# Designing a Minibinder Against an SCP2 Domain-Containing Protein

Met89 is the residue to learn first on this target, an SCP2 domain-containing protein from Bacteria. It is a long, flexible, nonpolar side chain on a helix, with Ala85, Ala86 and Phe88 close by in sequence. Around this greasy patch lie more nonpolar residues (Leu84, Leu103, Leu104) and some polar or charged ones (Tyr99, Glu100, Arg110, Glu114). A binder here has to satisfy both kinds of neighbor.

Both the structures and the binding outcomes below are computed, not measured, so experiments could tell a different story.

Target sequence: MRDLFTEEWMKTLKQLGSDLPSIDISITCQYEISGAPQGKVRYYIEIEKGKIADAELGKHPSPNCSISTTYKEVSSILQQEKSLAASFMQGNFKIDGEYEKYLLTMSAIRSTKEWLNMQQALMTL

Starting binder sequence: NKEEKKLIKELLLFLAGLFARAFGNDEFYKLYKEIEEIEDEEIEKDEKFFIKFYKKAEKYSKKFKREKRLFESIMNYIKKQ

Predicted starting complex, target first:
């Protein structure tokens, strides 16, 4: 994985995320990532019934939850060098707002083979 | 199945981590480490892990009502799977 959170990365996330399994969970997540090569990155994802319906750089007007973390932390998680649970426990992955819904959604989605395939594709950009 | 067991382990790790941070209590940190050492395929939908969390959370429930509610929500979700 070379560069996270580029326009190409966001486009690929949206394309592959539309093929995730249907689940009865919808949530809009705002991300704020510090320490990226391009500086501070803001992006959001809209999850509708388990699928990524939209993913764009910028701010969403009404997210259900907000995530604050670092570029290094996300890179470690995506490279499977650190678990999301470990990052959360250490205080390096902060979740505000509807964090219960975020945790349930991400655990359900991340356990699928489709998510793992998407994650691998994102790493090979 | 394998995906379900992986999901259950991850949710238990989140709960233990959340309670460890919220309660400032080594018992939940030790529980996190215990769960982390269990292989994914060895995780069960067994009431033992649920009872451990519930008994510990009851000790602090008057002070940490929100964390107990989150525990119950996650357990109900897991049981429905």
């Amino acid at each position: 994985m070379r560069d996270l959170f580029t326009e190409e990365w966001m486009k690929t996330l949206k394309q592959l995320g539309s093929d995730l399994p249907s689940i009865d969970i919808s949530i809009t997540c705002q991300y704020e990532i510090s320490g990226a090569p391009q500086g501070k990155v803001r992006y959001y994802i809209e999850i509708e019934k388990g699928k990524i319906a939209d993913a764009e750089l910028g701010k969403h007007p009404s997210p259900n939850c907000s995530i604050s973390t670092t570029y290094k932390e996300v890179s470690s998680i995506l490279q499977q060098e650190k678990s999301l649970a470990a990052s959360f426990m250490q205080g390096n992955f902060k979740i505000d707002g509807e964090y219960e819904k975020y945790l349930l959604t991400m655990s359900a989605i991340r356990s699928t083979k489709e998510w793992l395939n998407m994650q691998q594709a994102l790493m090979t950009l | 199945n394998k995906e379900e067991k992986k999901l259950i382990k991850e949710l238990l790790l989140f709960l233990a981590g959340l309670f460890a941070r919220a309660f400032g209590n080594d018992e939940f940190y030790k529980l996190y480490k215990e769960i982390e050492e269990i292989e994914d395929e060895e995780i069960e939908k067994d009431e033992k892990f649920f009872i451990k969390f519930y008994k510990k959370a009851e000790k602090y429930s008057k002070k940490f009502k929100r964390e107990k509610r989150l525990f119950e929500s996650i357990m109900n979700y897991i049981k429905k799977q």

The starting binder is an 81-residue helical minibinder. Its helix 1 runs along the target's nonpolar patch, with Phe14 set among Leu84, Ala85, Phe88 and Leu103, and Glu10 in a salt bridge with Arg110. Helix 2 brings Tyr29 and Tyr32 to Met89, and helix 4 faces Tyr99, Glu100 and Leu104. Each variant below is compared with the reference, meaning the best design so far. Try to answer each problem before reading its solution.

## Tyrosine 32 to phenylalanine

Problem: If you tried tyrosine 32 to phenylalanine in the binder, what outcome for binding would you anticipate?

Solution: An improvement, the model predicts, so this variant becomes the reference. In helix 2, Tyr32 hydrogen-bonds through its side chain to the backbone of the target's Ala86 and packs against Met89. Phe32 gives up that hydrogen bond but rests on Ala85, Ala86 and Met89. A likely reason is that a fully nonpolar ring suits this nonpolar surface better than one carrying a hydroxyl.

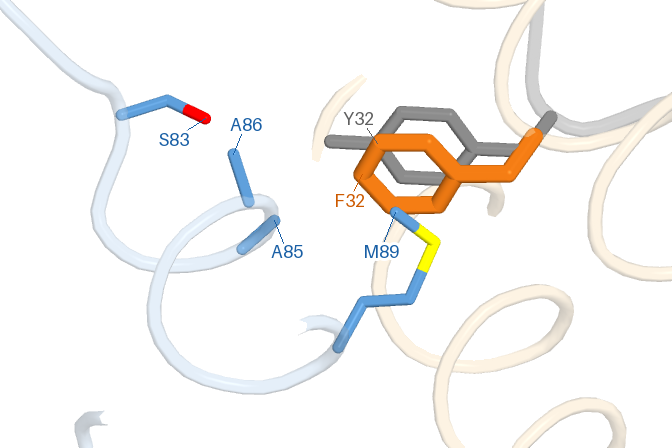
Tyrosine 32 to phenylalanine in close-up, with the old side chain gray, the new one orange and target residues including Ala85, Ala86 and Met89 blue. Throughout, dashed lines are the polar contacts of just the one model drawn; the text follows the consensus of the predictions, so the two can differ.

## Phenylalanine 14 to leucine, glycine 17 to asparagine, glutamate 67 to leucine, tyrosine 77 to leucine

Problem: I hope you don't mind my asking, but do phenylalanine 14 to leucine, glycine 17 to asparagine, glutamate 67 to leucine and tyrosine 77 to leucine together reduce how well the binder holds onto the target?

Solution: Yes, the predicted hold is greatly reduced, and the reference stays. Phe14 is buried among the target's Leu84, Ala85, Phe88 and Leu103, while Gly17, Glu67 and Tyr77 make only light contact with Met89, Tyr99 and Ala108 respectively. The model cannot place the variant reliably, so there are no new contacts to compare. Leucine's smaller, non-aromatic side chain may fill the Phe14 site less well, but four mutations share this result.

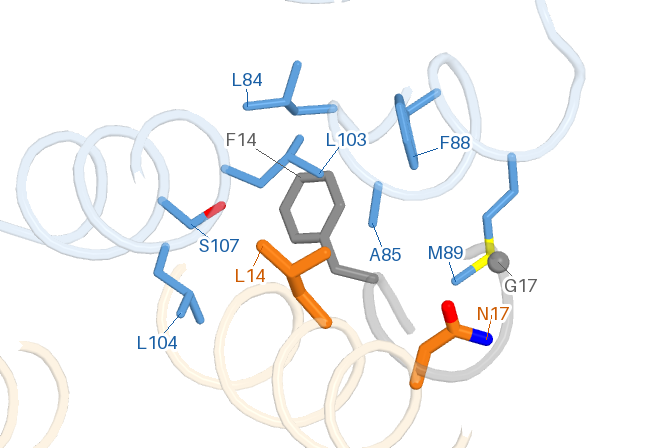
Phenylalanine 14 to leucine and glycine 17 to asparagine, near target residues including Leu84, Phe88, Met89 and Leu103.

## Glutamate 3 to aspartate, lysine 6 to arginine

Problem: Is the pair glutamate 3 to aspartate and lysine 6 to arginine likely to strengthen binding?

Solution: Yes, likely: the variant is predicted to bind better and becomes the reference. At the start of helix 1, Glu3 only grazes the target's Ser111 and Lys6 has no steady contact. Asp3 packs on Thr112 and hydrogen-bonds to the backbone of Lys113, despite sitting near the like-charged Glu114. Arg6 hydrogen-bonds to the backbone of Ser111 and packs on Ser111 and Leu116. Binder Arg66 also gains a hydrogen bond to Tyr99. The added polar contacts probably help, though the pair can't be separated.

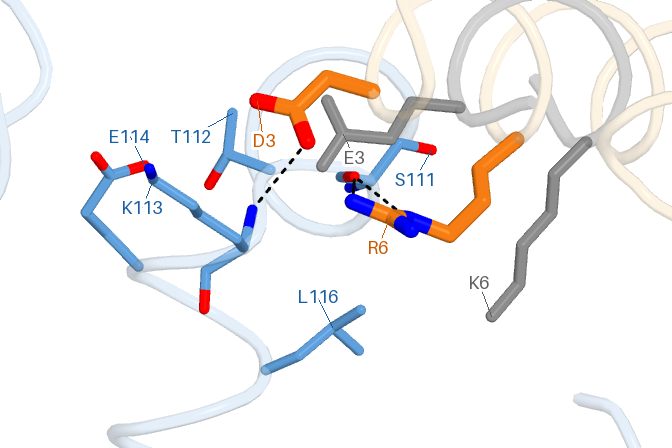
Glutamate 3 to aspartate and lysine 6 to arginine, near the target's Ser111, Thr112, Lys113, Glu114 and Leu116.

## Leucine 7 to phenylalanine, glutamate 34 to lysine, leucine 70 to alanine

Problem: True or false: relative to the running best, leucine 7 to phenylalanine, glutamate 34 to lysine and leucine 70 to alanine would together favor binding to the target.

Solution: True, according to the prediction, and all three mutations are carried forward. In helix 1, Leu7 packs on the target's Ser107 and Ala108; Phe7 keeps both and adds Leu104, as a larger side chain plausibly can. Residue 34 has no steady target contact before or after. In helix 4, Ala70 only brushes Tyr99 and Glu100, where Leu70 had packed on Glu100, and Arg66 loses its hydrogen bond to Tyr99. The gain belongs to the set, not to any one member.

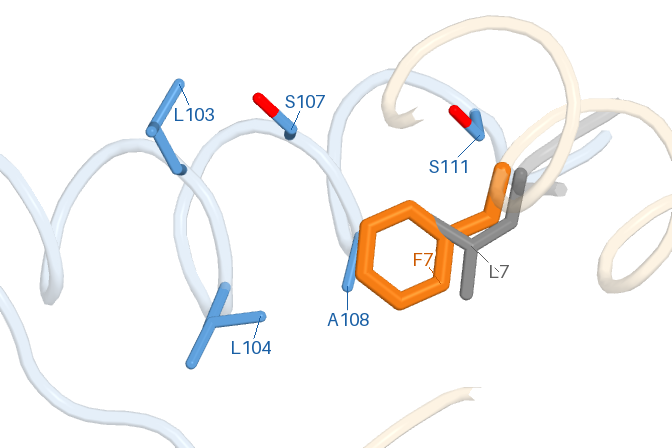
Leucine 7 to phenylalanine, near target residues including Leu104, Ser107 and Ala108.

## Glycine 17 to aspartate

Problem: Is the glycine 17 to aspartate variant going to bind the target worse?

Solution: Yes, much worse by prediction, so the reference is kept. Gly17 sits in helix 1, lightly touching the target's Phe88 and Met89. With aspartate there, the model finds no dependable placement for the binder. This is a lone mutation, so the loss is its own. The probable cause is a negative charge set against two nonpolar side chains that can't repay it.

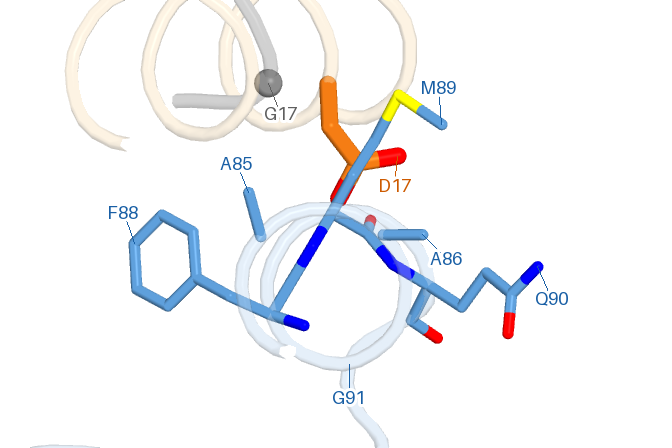
Glycine 17 to aspartate, with the variant laid onto the earlier design's pose near target residues including Phe88 and Met89.

## Aspartate 3 to tyrosine, arginine 66 to methionine

Problem: If you tried aspartate 3 to tyrosine with arginine 66 to methionine in the binder, what outcome for binding would you anticipate?

Solution: A decline, and a large one in the model's estimate; the reference is unchanged. Tyr3 packs on the target's Thr112, Lys113 and Leu116, but the hydrogen bond from Asp3 to the backbone of Lys113 is gone. In helix 4, Met66 still packs on Tyr99, and its backbone hydrogen-bonds to that residue. Elsewhere, Arg6 loses its hydrogen bond to Ser111 and Phe7 its packing on Leu104. Extra packing at position 3 seemingly doesn't repay the lost polar contacts, though the two mutations remain entangled.

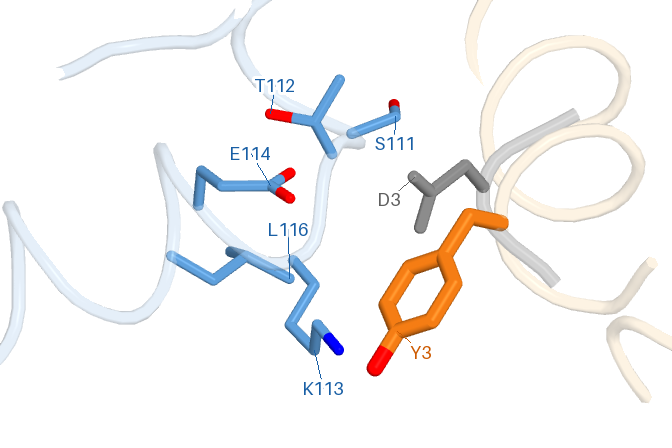
Aspartate 3 to tyrosine, near the target's Ser111, Thr112, Lys113, Glu114 and Leu116.

## Glycine 17 to glutamate, phenylalanine 32 to tryptophan

Problem: I hope you don't mind my asking, but does combining glycine 17 to glutamate with phenylalanine 32 to tryptophan reduce how well the binder holds onto the target?

Solution: Yes, the hold is predicted to be far weaker, and neither mutation is kept. Gly17 lies lightly against the target's Phe88 and Met89, and Phe32 packs on Ala85, Ala86 and Met89. The variant has no trustworthy placement, so its contacts can't be read. Glutamate brings charge to the same nonpolar spot where aspartate failed, which is probably part of the trouble; whether the bulkier tryptophan also hurts is unresolved.

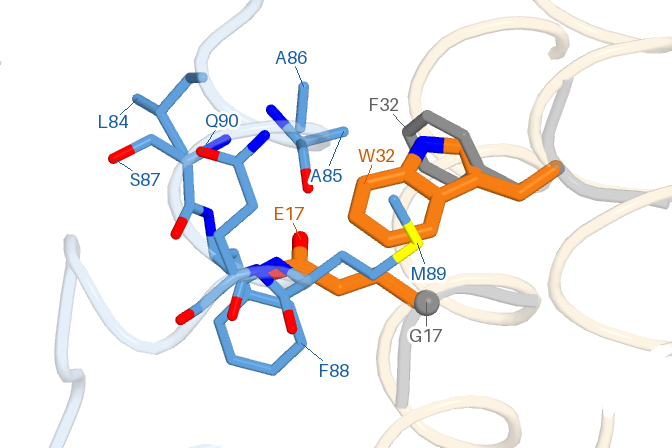
Glycine 17 to glutamate and phenylalanine 32 to tryptophan, with the variant laid onto the earlier design's pose near target residues including Ala85, Ala86, Phe88 and Met89.

## Phenylalanine 7 to leucine, phenylalanine 32 to leucine, serine 73 to lysine

Problem: Are phenylalanine 7 to leucine, phenylalanine 32 to leucine and serine 73 to lysine likely to strengthen binding together?

Solution: No, they probably weaken it, and by a wide margin in the prediction; the reference stands. Leu7 keeps the target's Ser107 and Ala108 but loses Leu104, though its backbone now hydrogen-bonds to Ser111. Leu32 keeps Ala85 and Ala86 but loses Met89. In helix 4, Lys73 forms a salt bridge with Glu100 and packs on Leu104, where Ser73 had barely reached either. The new salt bridge evidently doesn't rescue the set, perhaps because two aromatic rings are lost from nonpolar ground.

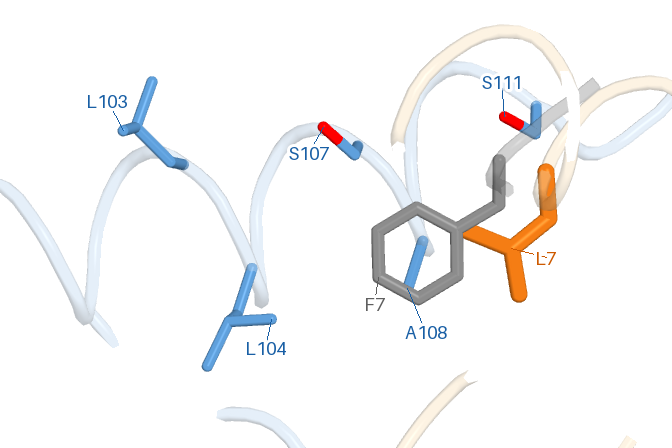
Phenylalanine 7 to leucine, near target residues including Leu104, Ser107, Ala108 and Ser111.

## Lysine 5 to leucine, glycine 17 to alanine, leucine 18 to isoleucine, serine 61 to leucine

Problem: True or false: relative to the running best, lysine 5 to leucine, glycine 17 to alanine, leucine 18 to isoleucine and serine 61 to leucine would together favor binding to the target.

Solution: True; the model predicts better binding, and the variant becomes the reference. Ala17 packs on the target's Phe88 and Met89, which Gly17 only grazed. Ile18 touches Phe88, Tyr99 and Leu103 lightly, where Leu18 had packed on Phe88. Positions 5 and 61 have no steady target contact either way. In helix 4, Arg66 gains a salt bridge with Asp96, and Ala70 now packs on Tyr99 and Glu100. Alanine's small nonpolar side chain plausibly suits position 17, but the credit is shared.

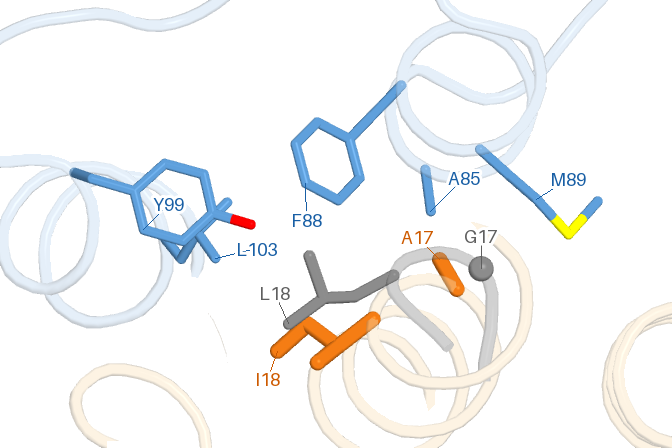
Glycine 17 to alanine and leucine 18 to isoleucine, near the target's Ala85, Phe88, Met89, Tyr99 and Leu103.

## Phenylalanine 23 to leucine, phenylalanine 50 to glutamine, serine 73 to lysine

Problem: Is the variant with phenylalanine 23 to leucine, phenylalanine 50 to glutamine and serine 73 to lysine going to bind the target worse?

Solution: Yes, far worse as predicted, so nothing is carried forward. Positions 23 and 50 lack steady target contact before and after. Ser73 packs on the target's Glu100, but Lys73 does not. The whole binder shifts: Phe14 picks up Met106 and Ser107, and Ile18 picks up Glu100, while Asp3 loses Thr112 and Lys113. The contacts don't reveal which mutation drives the shift.

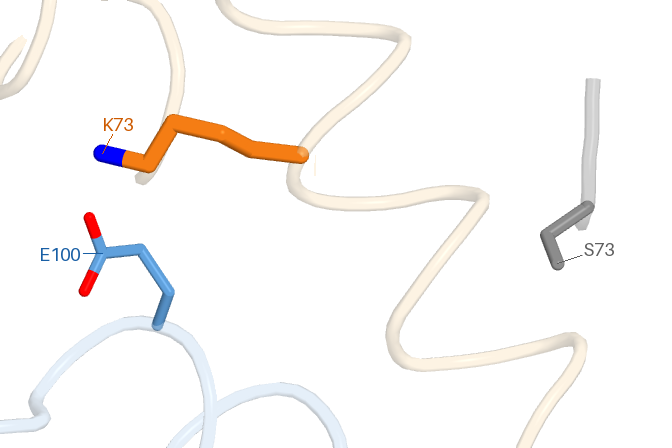
Serine 73 to lysine, with the old binder laid onto the new pose near the target's Glu100.

## Arginine 21 to lysine, glutamate 36 to aspartate, glutamate 67 to tyrosine, arginine 69 to lysine

Problem: If you tried arginine 21 to lysine, glutamate 36 to aspartate, glutamate 67 to tyrosine and arginine 69 to lysine in the binder, what outcome for binding would you anticipate?

Solution: A decline, predicted to be large, leaving the reference in place. Arg21 hydrogen-bonds to the backbone of the target's Phe88 and packs on Phe88 and Met89. Arg69 packs on Glu100 and forms a salt bridge with it. Glu36 and Glu67 make only slight contact. The variant has no reliable placement. Both lysines keep the positive charge, so charge alone may not be enough at these sites, but the four mutations can't be told apart.

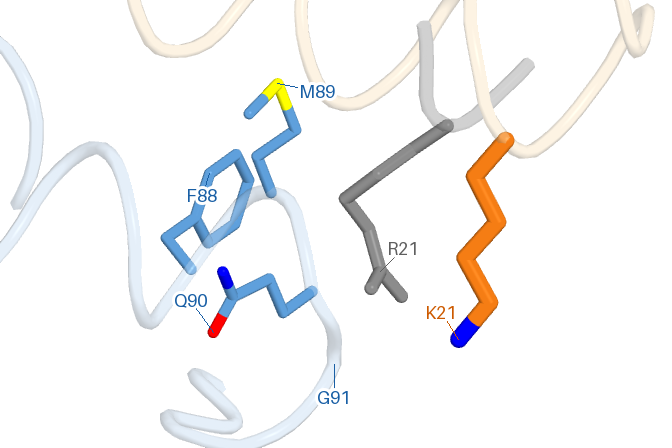
Arginine 21 to lysine, with the variant laid onto the earlier design's pose near the target's Phe88, Met89, Gln90 and Gly91.

## Lysine 59 to tyrosine, isoleucine 74 to methionine

Problem: I hope you don't mind my asking, but do lysine 59 to tyrosine and isoleucine 74 to methionine reduce how well the binder holds onto the target?

Solution: Yes, the predicted hold drops sharply, and the reference remains. Neither position has steady target contact before or after. The losses appear elsewhere in helix 4: Arg66 gives up its hydrogen bond to the backbone of Ile95 and its salt bridge with Asp96, and Arg69 no longer packs on Glu100. Those losses fit the decline, but the contacts don't show how the mutations cause them.

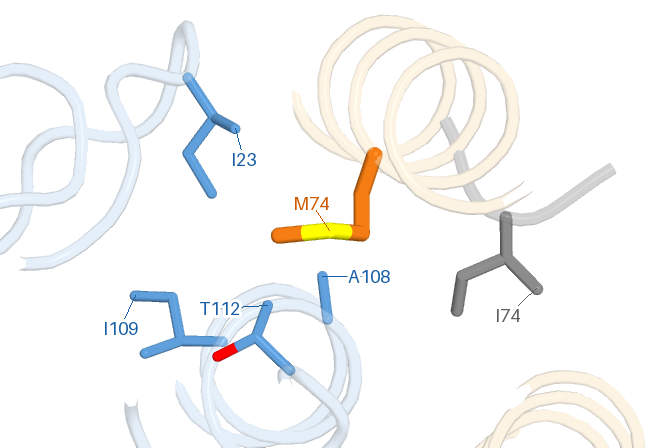
Isoleucine 74 to methionine, with the old binder laid onto the new pose near the target's Ile23, Ala108, Ile109 and Thr112.

## Leucine 11 to phenylalanine, leucine 13 to valine, serine 73 to glutamate

Problem: Is the combination of leucine 11 to phenylalanine, leucine 13 to valine and serine 73 to glutamate likely to strengthen binding?

Solution: No, it probably weakens it, with a large predicted loss, and the reference holds. Phe11 packs on the target's Leu104 just as Leu11 did, and Val13 packs on Ala85, which Leu13 barely reached. Glu73 loses the contact Ser73 had with Glu100, as two like charges might be expected to do. Phe14 also loses Phe88, and Arg66 loses Ile95 and Asp96. No single mutation can be blamed.

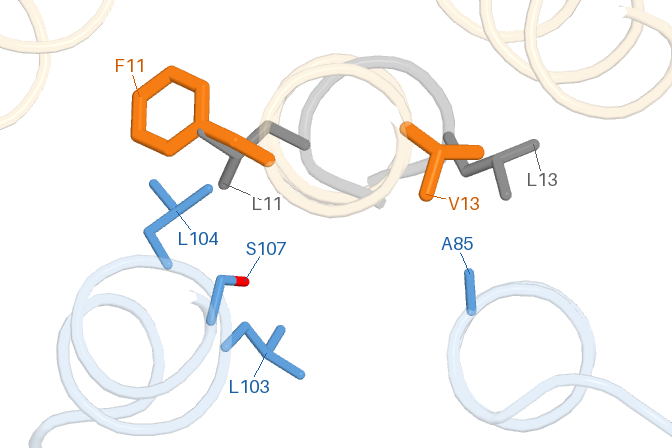
Leucine 11 to phenylalanine and leucine 13 to valine, near the target's Ala85, Leu103, Leu104 and Ser107.

## Leucine 11 to tyrosine, isoleucine 18 to arginine, arginine 69 to methionine, alanine 70 to leucine

Problem: True or false: relative to the running best, leucine 11 to tyrosine, isoleucine 18 to arginine, arginine 69 to methionine and alanine 70 to leucine would together favor binding to the target.

Solution: False; the set is predicted to disfavor binding strongly, and it is set aside. Leu11 packs on the target's Leu104, Ile18 lightly touches Phe88, Tyr99 and Leu103, and Ala70 packs on Tyr99 and Glu100. Arg69 forms a salt bridge with Glu100, which an uncharged methionine cannot make. That loss may contribute, but the variant has no dependable placement and four mutations are mixed.

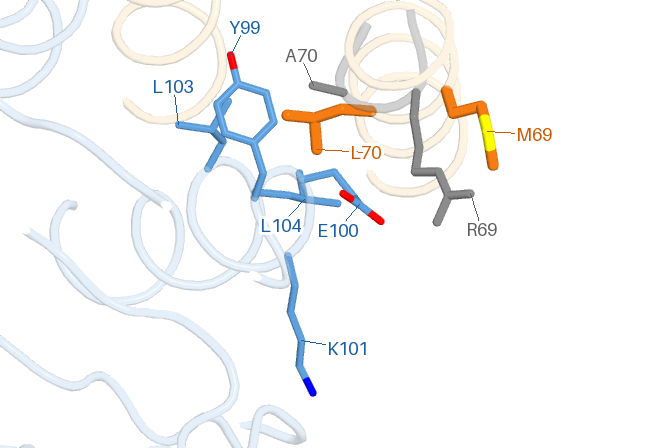
Arginine 69 to methionine and alanine 70 to leucine, with the variant laid onto the earlier design's pose near target residues including Tyr99, Glu100 and Leu104.

## Aspartate 46 to isoleucine, serine 73 to lysine

Problem: Is the variant with aspartate 46 to isoleucine and serine 73 to lysine going to bind the target worse?

Solution: Yes, much worse in the model's view, so the reference is retained. Position 46, in helix 3, has no steady target contact with either residue. Lys73 loses the target's Glu100 and only skims Leu104. Arg6 loses Ser111 and Leu116, and Ala20 loses Met89, while Leu11, Leu13 and Ile18 gain Leu103, Ala85 and Phe88 respectively. The contacts record a rearrangement without identifying its cause.

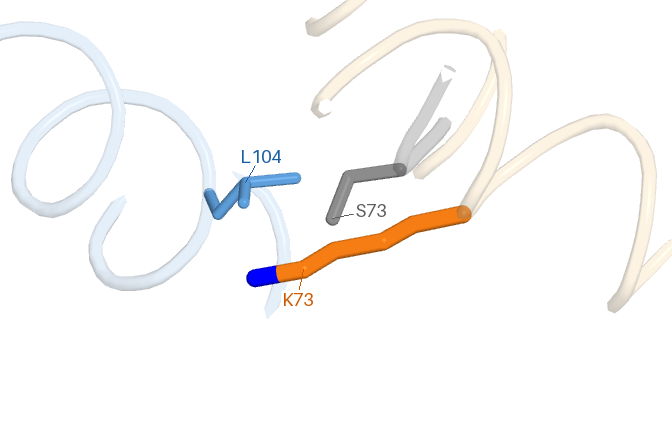
Serine 73 to lysine, with the old binder laid onto the new pose near the target's Leu104.

## Serine 73 to lysine

Problem: If you tried serine 73 to lysine by itself in the binder, what outcome for binding would you anticipate?

Solution: Essentially no change is predicted, and the reference keeps serine. Both Ser73 and Lys73 pack on the target's Glu100. Opposite charges might suggest a benefit, yet no salt bridge appears here. Since the mutation is neutral alone, the steep losses in sets that included it probably depend on their other members, or on the combination.

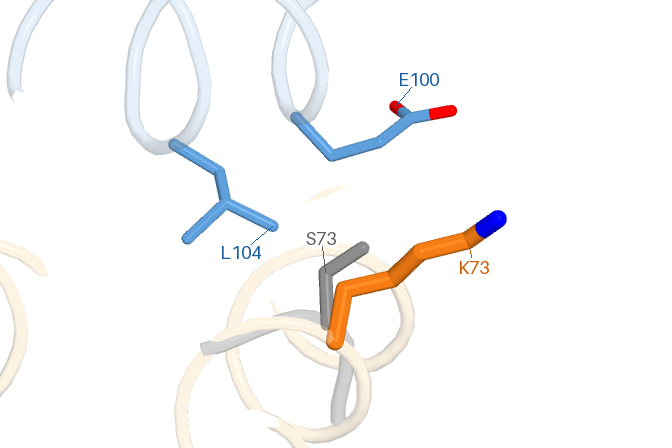
Serine 73 to lysine, near the target's Glu100 and Leu104.

## The best design

The overall best is the variant that brought in Leu5, Ala17, Ile18 and Leu61, on top of the earlier Phe32, Asp3, Arg6, Phe7, Lys34 and Ala70. It is predicted to bind far better than the starting design.

Final binder sequence: NKDELRFIKELLLFLAAIFARAFGNDEFYKLFKKIEEIEDEEIEKDEKFFIKFYKKAEKYLKKFKREKRAFESIMNYIKKQ

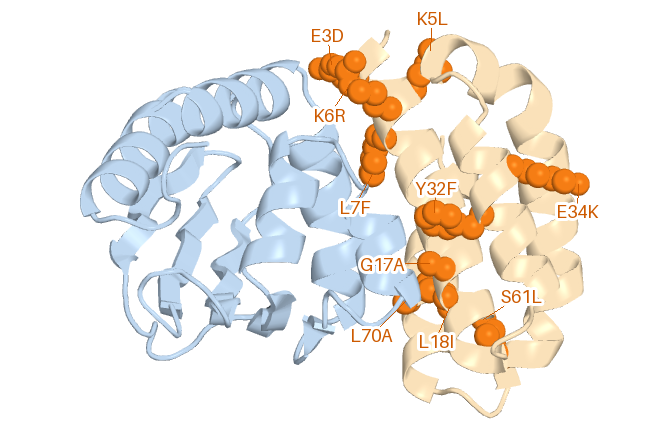
The whole final complex, with the target pale blue, the binder pale orange and the side chains that differ from the start shown as orange spheres.

## What this target wants from a binder

The predictions favor a nonpolar helix 1 face against the target's patch. Phe14 fills the space among Leu84, Ala85, Phe88 and Leu103, and the one set that replaced it failed. Phe7 reaches Leu104, Ser107 and Ala108; it arrived in a successful set, and a set returning it to leucine did poorly. Position 17 needs something small and nonpolar: aspartate alone is predicted to be very damaging, asparagine and glutamate appear only in failed sets, and alanine came in with a successful one. In helix 2, phenylalanine at position 32 is the clearest gain, since it was tested alone against tyrosine; leucine and tryptophan there appear only in failed sets.

Around that patch, the predictions favor well-placed polar and charged groups. Asp3 and Arg6 reach the backbone at Lys113 and Ser111, Glu10 pairs with Arg110, and Arg21 reaches the backbone of Phe88. In helix 4, Arg66 pairs with Asp96 and Arg69 with Glu100. Sets that replaced Arg21, Arg66 or Arg69 all did badly, though none isolates a single arginine. Position 73 tolerates serine or lysine equally, while glutamate, facing Glu100, appears only in a failed set.

Avoid putting charge against Phe88 and Met89, and don't assume that one extra contact will make up for losses elsewhere. Take care, too, with positions that never touch the target: sets changing residues 23 and 50, 46, or 59 and 74 all came with large predicted losses, for reasons the contacts leave open.